Changing a nanobody's interface with the toxin RelE

The target, the addiction module toxin RelE from the Parcubacteria group: MRVLYSSRFLQSFGKLPVKIQDEFRRREDIFRRNPFDPILKTHKLKDRSDWAFLVTYEIRVIFIFRKDLFRFLDIGDHSIYRNK

The starting nanobody: QVQLVESGGGLVQAGGSLRLSCAASGSILKDHVMGWYRQAPGKERELVAAIADEENYTYADSVKGRFTISRDNAKNTVYLQMNSLKPEDTAVYYCNFRDVGGGGTYGGNRQYWGKGTPVTVSS

Here is the predicted structure of the unmutated complex.
Amino acid sequence: MRVLYSSRFLQSFGKLPVKIQDEFRRREDIFRRNPFDPILKTHKLKDRSDWAFLVTYEIRVIFIFRKDLFRFLDIGDHSIYRNK
Amino acid sequence: QVQLVESGGGLVQAGGSLRLSCAASGSILKDHVMGWYRQAPGKERELVAAIADEENYTYADSVKGRFTISRDNAKNTVYLQMNSLKPEDTAVYYCNFRDVGGGGTYGGNRQYWGKGTPVTVSS
């Protein structure tokens, strides 16, 4: 699996508290082994082509993937759904 | 409820091929991922491959280039073509069906497991 981070993702990630950044790194390790691990709550977004997984109850990552190439588009609370 | 039936496992010599099939029956949710997992004795179950559609799929690094996942939506069936088999591929292979729909429904992501099909690759 190859994971790429968009410029928007990196910008949003840098603004998060260190505790959340650390949890993301733990969740990304799980994701790289199994993107569909139940702890991630991975799901397809309604009426969209992108997907989400949880970092915490309040923080998620939105992503797309094609042919084993994953692109993380943004990270944050529910407001990131408005930014696409 | 969804029921999964795997077939196609067995004994094969190294370098050989097998084709696994898994048919899902019962009430099927709209958005789902089908996949293959394996568990060797004394090891944790690991993802082998998963597919949502022809463009959305993933493989474990250990099987890339040798295994191909595909699905037939009309039959709700997932296939795993296993080529160039190695003794390290010896495991029980499990079919998995996972609901991924519902737009962030945290308690609604149901999944189902088959009973497994043994694959033994002899050296």

Numbering runs sequentially along each chain, not by an antibody scheme. Target residues are always labelled as such, and all others belong to the binder.

In the starting model, V33, A50, A52, R98 and V100 covered an aromatic patch formed by target F36 and W51. CDR2 ran along target F65 through D68, CDR3 reached target K44 and L54, and the framework met target M1, N34 and D68. Nothing here was made or assayed, so every structure and binding effect is a prediction. Each trial changed the incumbent, the best design so far.

Trial 1 made R98F, V100I and G104D in CDR3. R98 had rested on target F36, V100 had packed on target W51 and bonded to the target K44 backbone, and G104 had grazed target H43. The variant was a poorer predicted binder. F98 added contact with target T42, but the backbone bonds from positions 100 and 56 disappeared, perhaps outweighing the extra packing.

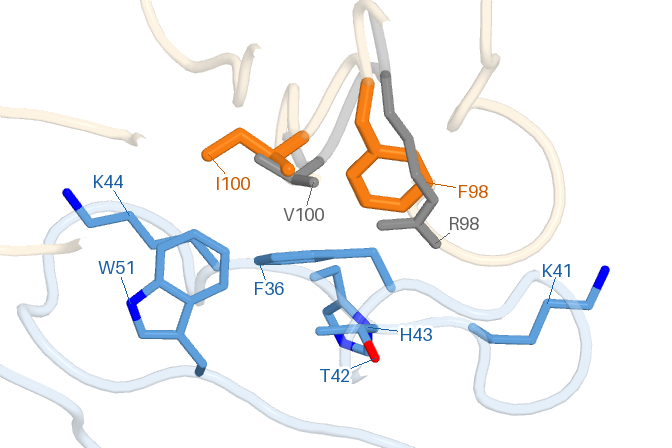
V100I and R98F near target F36, T42, K44 and W51, with old side chains gray, new ones orange and target residues blue. Dashes in these pictures mark polar contacts in a single prediction; a bond that most other predictions lack is treated as absent in the text.

Trial 2 combined N56Y, Y59R and V100H. N56 had packed on target F65 and hydrogen-bonded to its backbone, Y59 had brushed target D68, and V100 had sat against target W51. This gave a far poorer predicted binder, with no reliable placement on the target. Rings may have crowded positions 56 and 100.

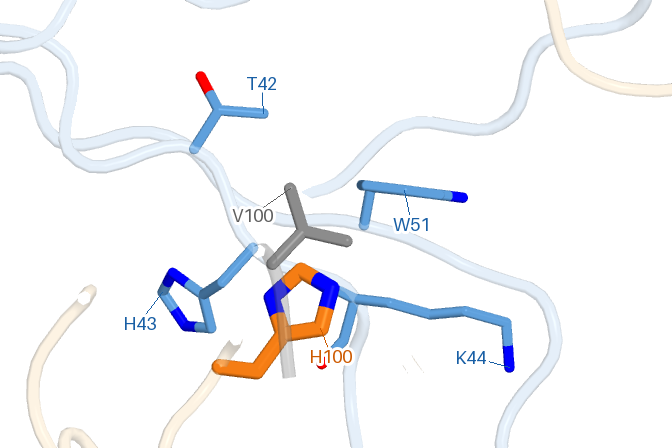
V100H beside target H43, K44 and W51.

Trial 3 introduced N56W, Y57K and G104K. N56 had met target F65, and G104 had skimmed target H43. Y57 had lain against target K67 while pairing backbones with target D68. The result was a much poorer predicted binder that had no convincing pose. Bulk at 56 was again a suspect, as was a positive charge beside target K67.

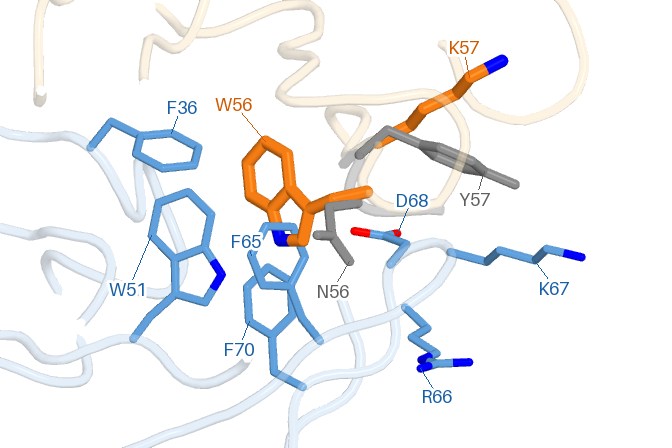
N56W and Y57K overlaid on the incumbent's pose, near target F65, K67 and D68.

Trial 4 paired A50E with G103Q. A50 had packed on target F36, while G103 had lightly touched target H43, K44 and K46. A far poorer predicted binder emerged, its position uncertain. Burying a carboxylate against a phenyl ring would probably be costly.

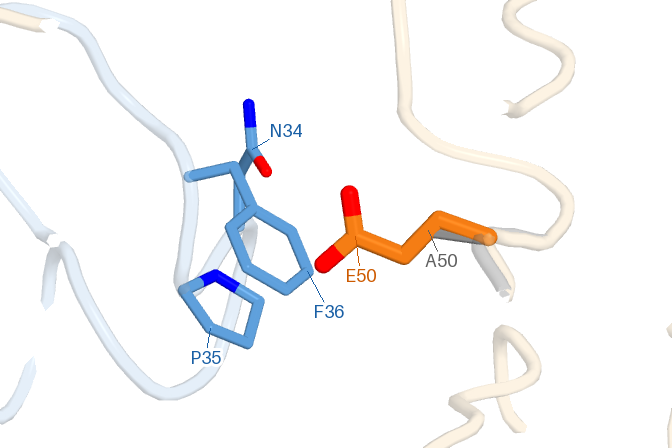
A50E overlaid on the incumbent's pose, near target N34, P35 and F36.

Trial 5 tested Y57F, T58N and Y106I. Y57 had leaned on target K67, T58 had bonded to target D68 and packed on target F70, and Y106 had covered target L54. Together they made a far poorer predicted binder. No dependable complex was modelled, so the contacts could not single out a cause.

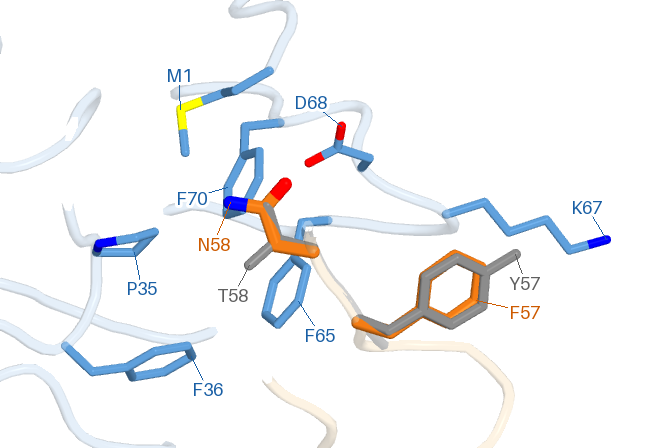
T58N and Y57F overlaid on the incumbent's pose, near target K67, D68 and F70.

Trial 6 made E55L, Y57H, Y59G and V100I. E55 had formed a salt bridge with target R66. Y57, Y59 and V100 had touched target K67, D68 and W51, respectively. The variant was a comparable predicted binder, and the incumbent stayed. L55 still packed on target R66, H57 paired backbones with target K67, and I100 kept valine's contacts. The salt bridges from E55 and K64 were lost, suggesting neither was indispensable.

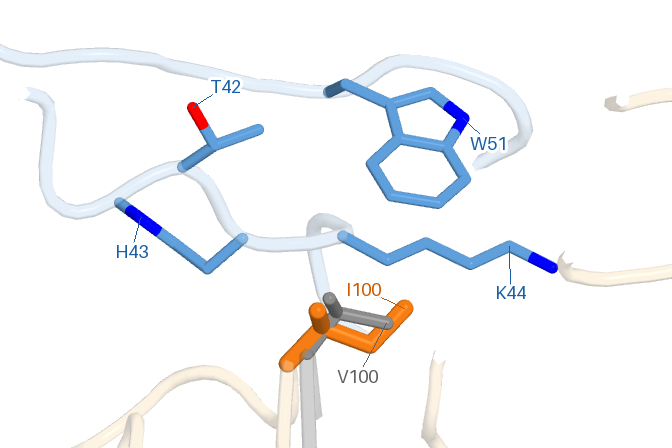
V100I beside target K44 and W51.

Trial 7 joined T58P to N109R. T58 had contacted target D68 and F70, and N109 had grazed target K41 and T42. This was a much poorer predicted binder, without a trustworthy pose. Proline may have distorted the CDR2 strand, or arginine may have been repelled by target K41.

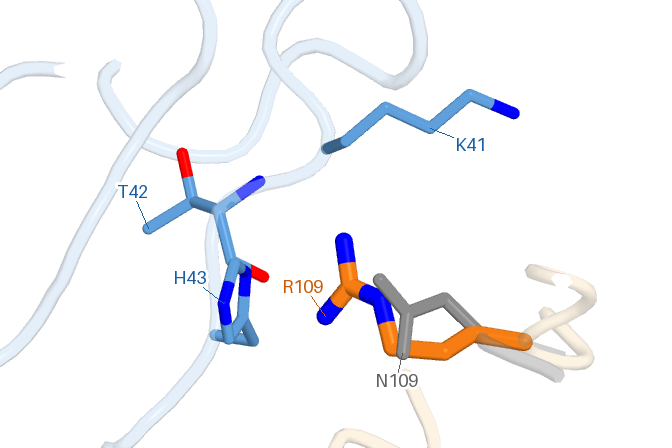
N109R overlaid on the incumbent's pose, near target K41, T42 and H43.

Trial 8 brought together V33I, A52Q and Y59H. V33 had packed on target F36 and W51, A52 on target W51, and Y59 had skirted target D68. The change produced a far poorer predicted binder. The nanobody shifted, with I33 on target Y5 and L10 and Q52 bonded to the backbone of target V3 and Y5. The larger side chains probably did not fit the original patch.

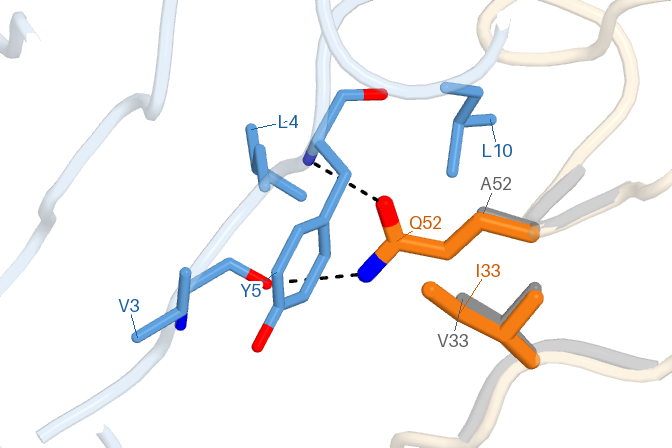
V33I and A52Q, with the binders superimposed, near target V3, Y5 and L10.

Trial 9 used A50M, N56Y and G101A. A50 had adjoined target F36 and N56 target F65, while G101 had lacked a lasting contact. The variant proved a far poorer predicted binder and found no reliable pose. As in earlier trials, enlarging 50 or 56 may have left too little room.

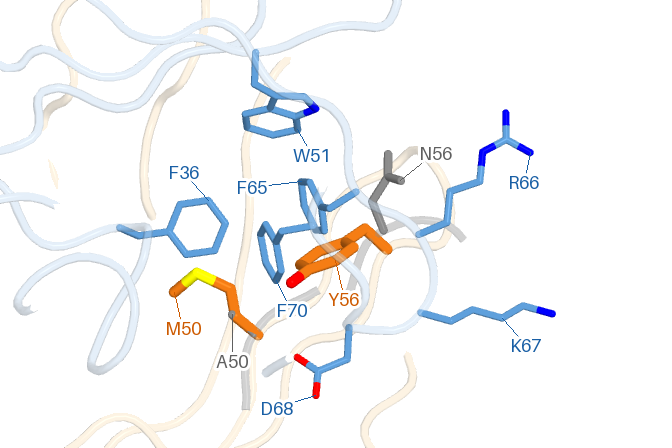
N56Y and A50M overlaid on the incumbent's pose, near target F36, W51 and F65.

Trial 10 combined V33P and Y57W. V33 had spanned target F36 and W51, and Y57 had met target K67 and D68. The pair yielded a much poorer predicted binder whose placement was unresolved. Proline could have bent the backbone beneath the patch, or tryptophan could have been too large.

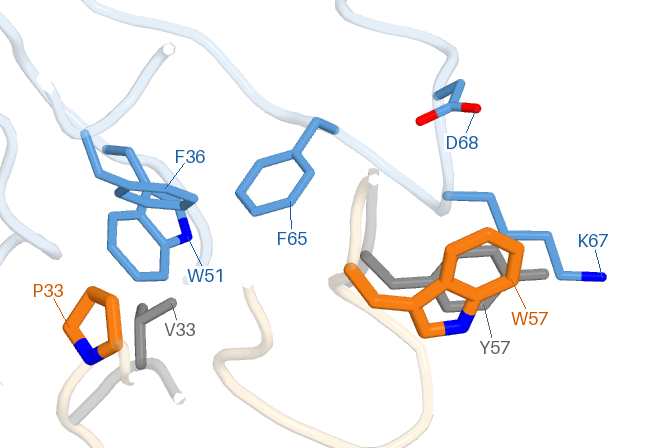
Y57W and V33P near target F36, W51, K67 and D68.

Trial 11 made N56S and Y57F. N56 had bonded to the target F65 backbone, and Y57 had packed on target K67. This was a better predicted binder and became the incumbent. S56 and F57 kept those contacts, while D31 gained a salt bridge to target K44 and Y59 a backbone bond to target D68. Trimming the side chains may have let the binder settle more snugly. Y57F had also appeared in trial 5, so that setback had not ruled it out.

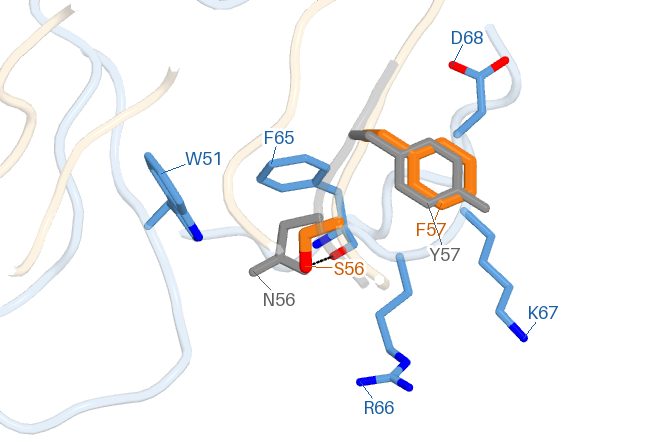
N56S and Y57F beside target F65, K67 and D68.

Trial 12 introduced R98K, T105P and G108P. In the incumbent, R98 had packed on target F36 and bonded to its backbone, while T105 and G108 had made no lasting contact. The variant was again a better predicted binder, and all three substitutions were carried forward. K98 preserved arginine's interactions, P105 packed on target H43 and L54, and P108 stayed clear of the target. Prolines restrict backbone motion, so they may have held CDR3 in a useful shape.

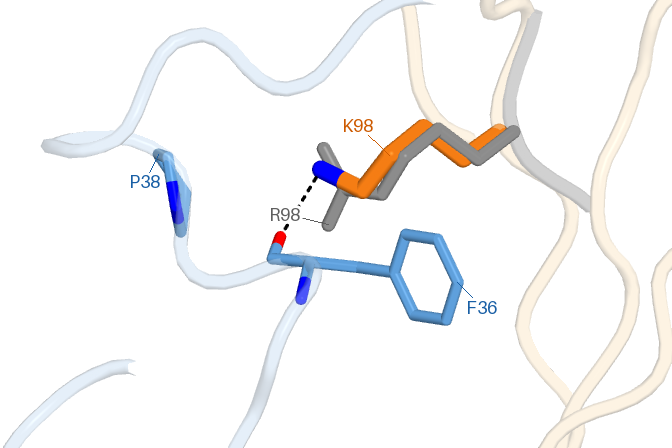
R98K beside target F36 and P38.

Trial 13 tested K30S, T58F, G104D and Q111E. T58 had bonded to target D68 and packed on target F70. G104 and Q111 had brushed target H43 and P38, and K30 had no regular partner. The outcome was a similar predicted binder, which was not kept. F58 packed on target M1, P35 and F70, and the other new residues made no stable contact. Backbone bonds from F57 and Y59 to target D68 were lost, possibly offsetting the gains.

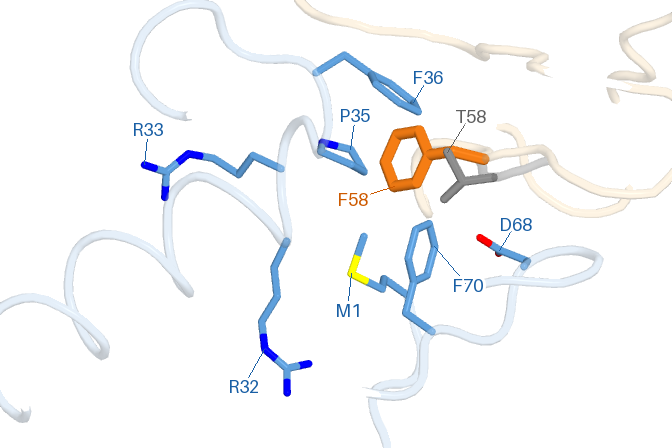
T58F among target M1, P35, D68 and F70.

Trial 14 paired V33A with T58F. V33 had rested on target F36 and W51, and T58 on target D68 and F70. A far poorer predicted binder resulted, with no credible pose. Since F58 had just been accommodated, V33A was the likelier cause. With isoleucine, proline and alanine all appearing in far poorer designs, the patch seemed to need valine's particular shape.

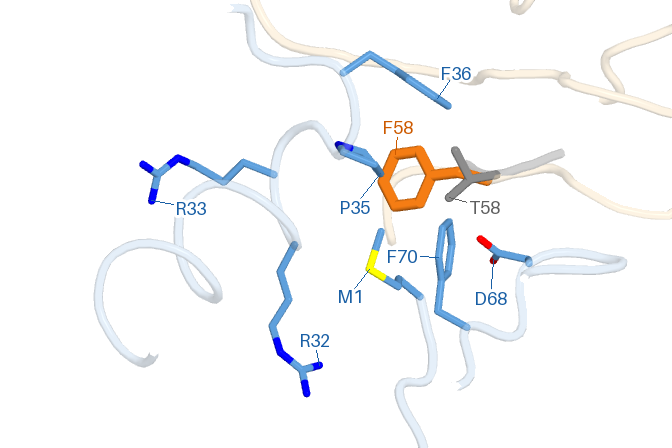
T58F overlaid on the incumbent's pose, near target M1, P35 and F70.

Trial 15 made T58F, G102P, G104D and N109Q. T58 had met target D68 and F70, G102 had lacked a steady partner, G104 had grazed target H43, and N109 had skimmed target P38 and K41. The set gave a better predicted binder, the new incumbent. F58 again packed on target M1, P35 and F70, and D104 made no lasting contact. P102 lay on target L45 and K46, while Q109 packed on target K41 and bonded to the target T42 backbone. Y106 gained a hydrogen bond to target R60, and G107 one to target K41. Trial 13 had shared T58F and G104D, so the advantage plausibly came from P102 and Q109 seating CDR3 more fully.

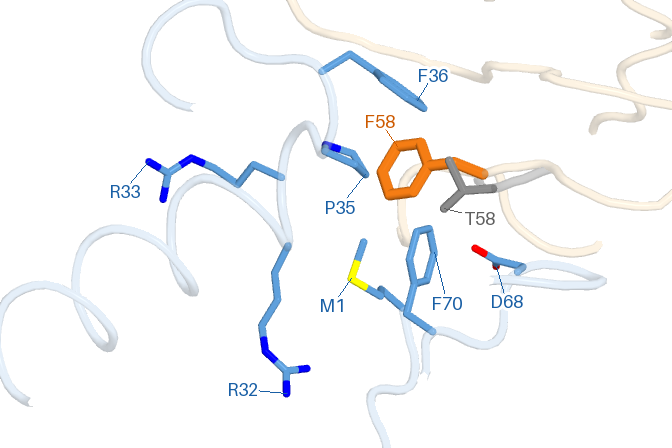
T58F near target M1, P35, D68 and F70.

Trial 16 combined F57S and P105S. F57 had packed on target K67, and P105 on target H43. The variant was a poorer predicted binder. Both serines only skimmed the target, and D61 lost its bond to the target M1 backbone. Small polar side chains probably could not replace the nonpolar surface of the rings.

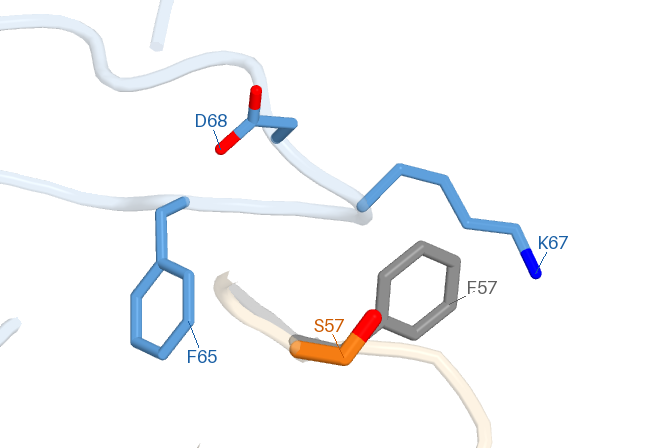
F57S beside target F65, K67 and D68.

Trial 17 introduced F57I, G101M and Y106H. F57 had covered target K67, and G101 had brushed target H43 and K44. Y106 had packed on target L54 and Y57, bonding to the latter's backbone and to target R60. This too was a poorer predicted binder. I57 paired backbones with target D68 but left target K67, and H106 lost the bond to target R60. M101 reached target K44 and K46, yet P102's packing and D31's salt bridge vanished, so methionine may have displaced its neighbors.

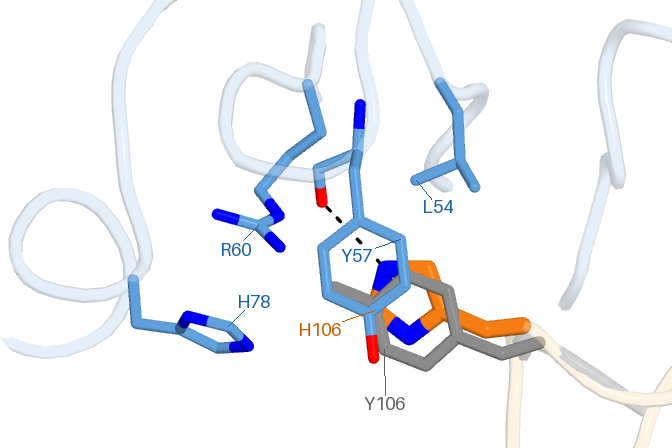
Y106H near target L54, Y57 and R60.

Trial 18 tested H32F, M34K, G101R and Q111E. Only G101 had touched the target, lightly, at target H43 and K44. The variant was about as good a predicted binder, and the incumbent remained. R101 merely grazed the same residues, and the others stayed out of contact. K98, Y106 and G107 lost hydrogen bonds, so the contacts did not readily explain the even result.

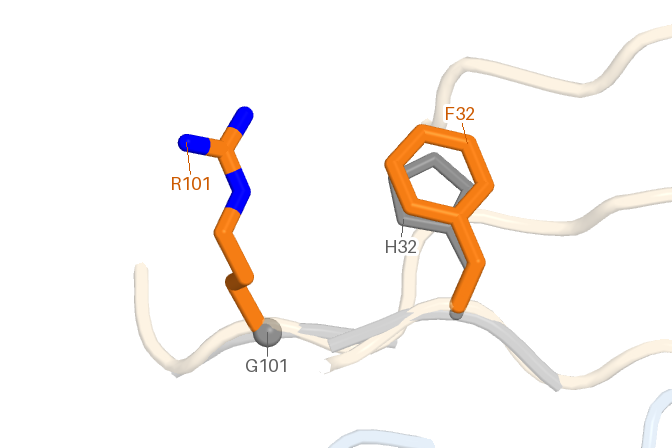
G101R and H32F, with no target residue near enough to be drawn.

The best design came from trial 15 and carried N56S, Y57F, T58F, R98K, G102P, G104D, T105P, G108P and N109Q. It was a far better predicted binder than the start, with a confidently modelled interface.

Its sequence: QVQLVESGGGLVQAGGSLRLSCAASGSILKDHVMGWYRQAPGKERELVAAIADEESFFYADSVKGRFTISRDNAKNTVYLQMNSLKPEDTAVYYCNFKDVGPGDPYGPQRQYWGKGTPVTVSS

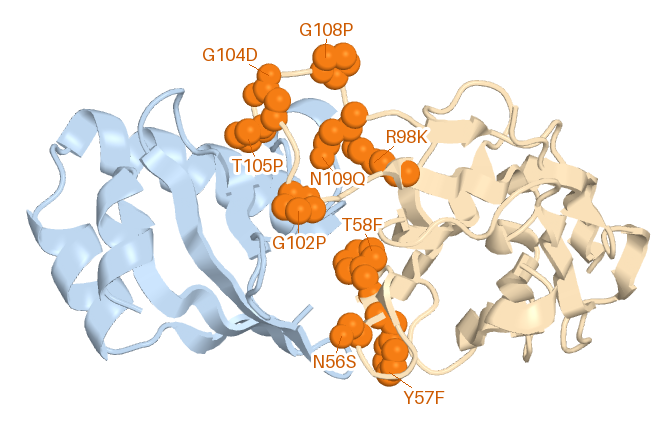
The whole final complex, with the target pale blue, the binder pale orange and side chains that differ from the start as orange spheres.

Because substitutions came in groups, individual preferences remained inferences. Against target F36 and W51, the predictions favored compact nonpolar residues at V33, A50, A52 and V100, with K98 bonding to the target F36 backbone. In CDR2 they favored a small polar residue at 56 beside target F65, a modest ring at 57 on target K67, and phenylalanine at 58 among target M1, P35 and F70. In CDR3 they favored prolines at 102 and 105 along target H43, L45 and K46, tyrosine at 106 reaching target L54, Y57 and R60, and neutral glutamine at 109 by target K41 and T42. D31 and K64 supplied complementary charges for target K44 and D68. The predictions argued against replacing V33, enlarging 50, 52 or 56, putting proline at 58, and placing positive charges at 57 or 109 beside the target's lysines.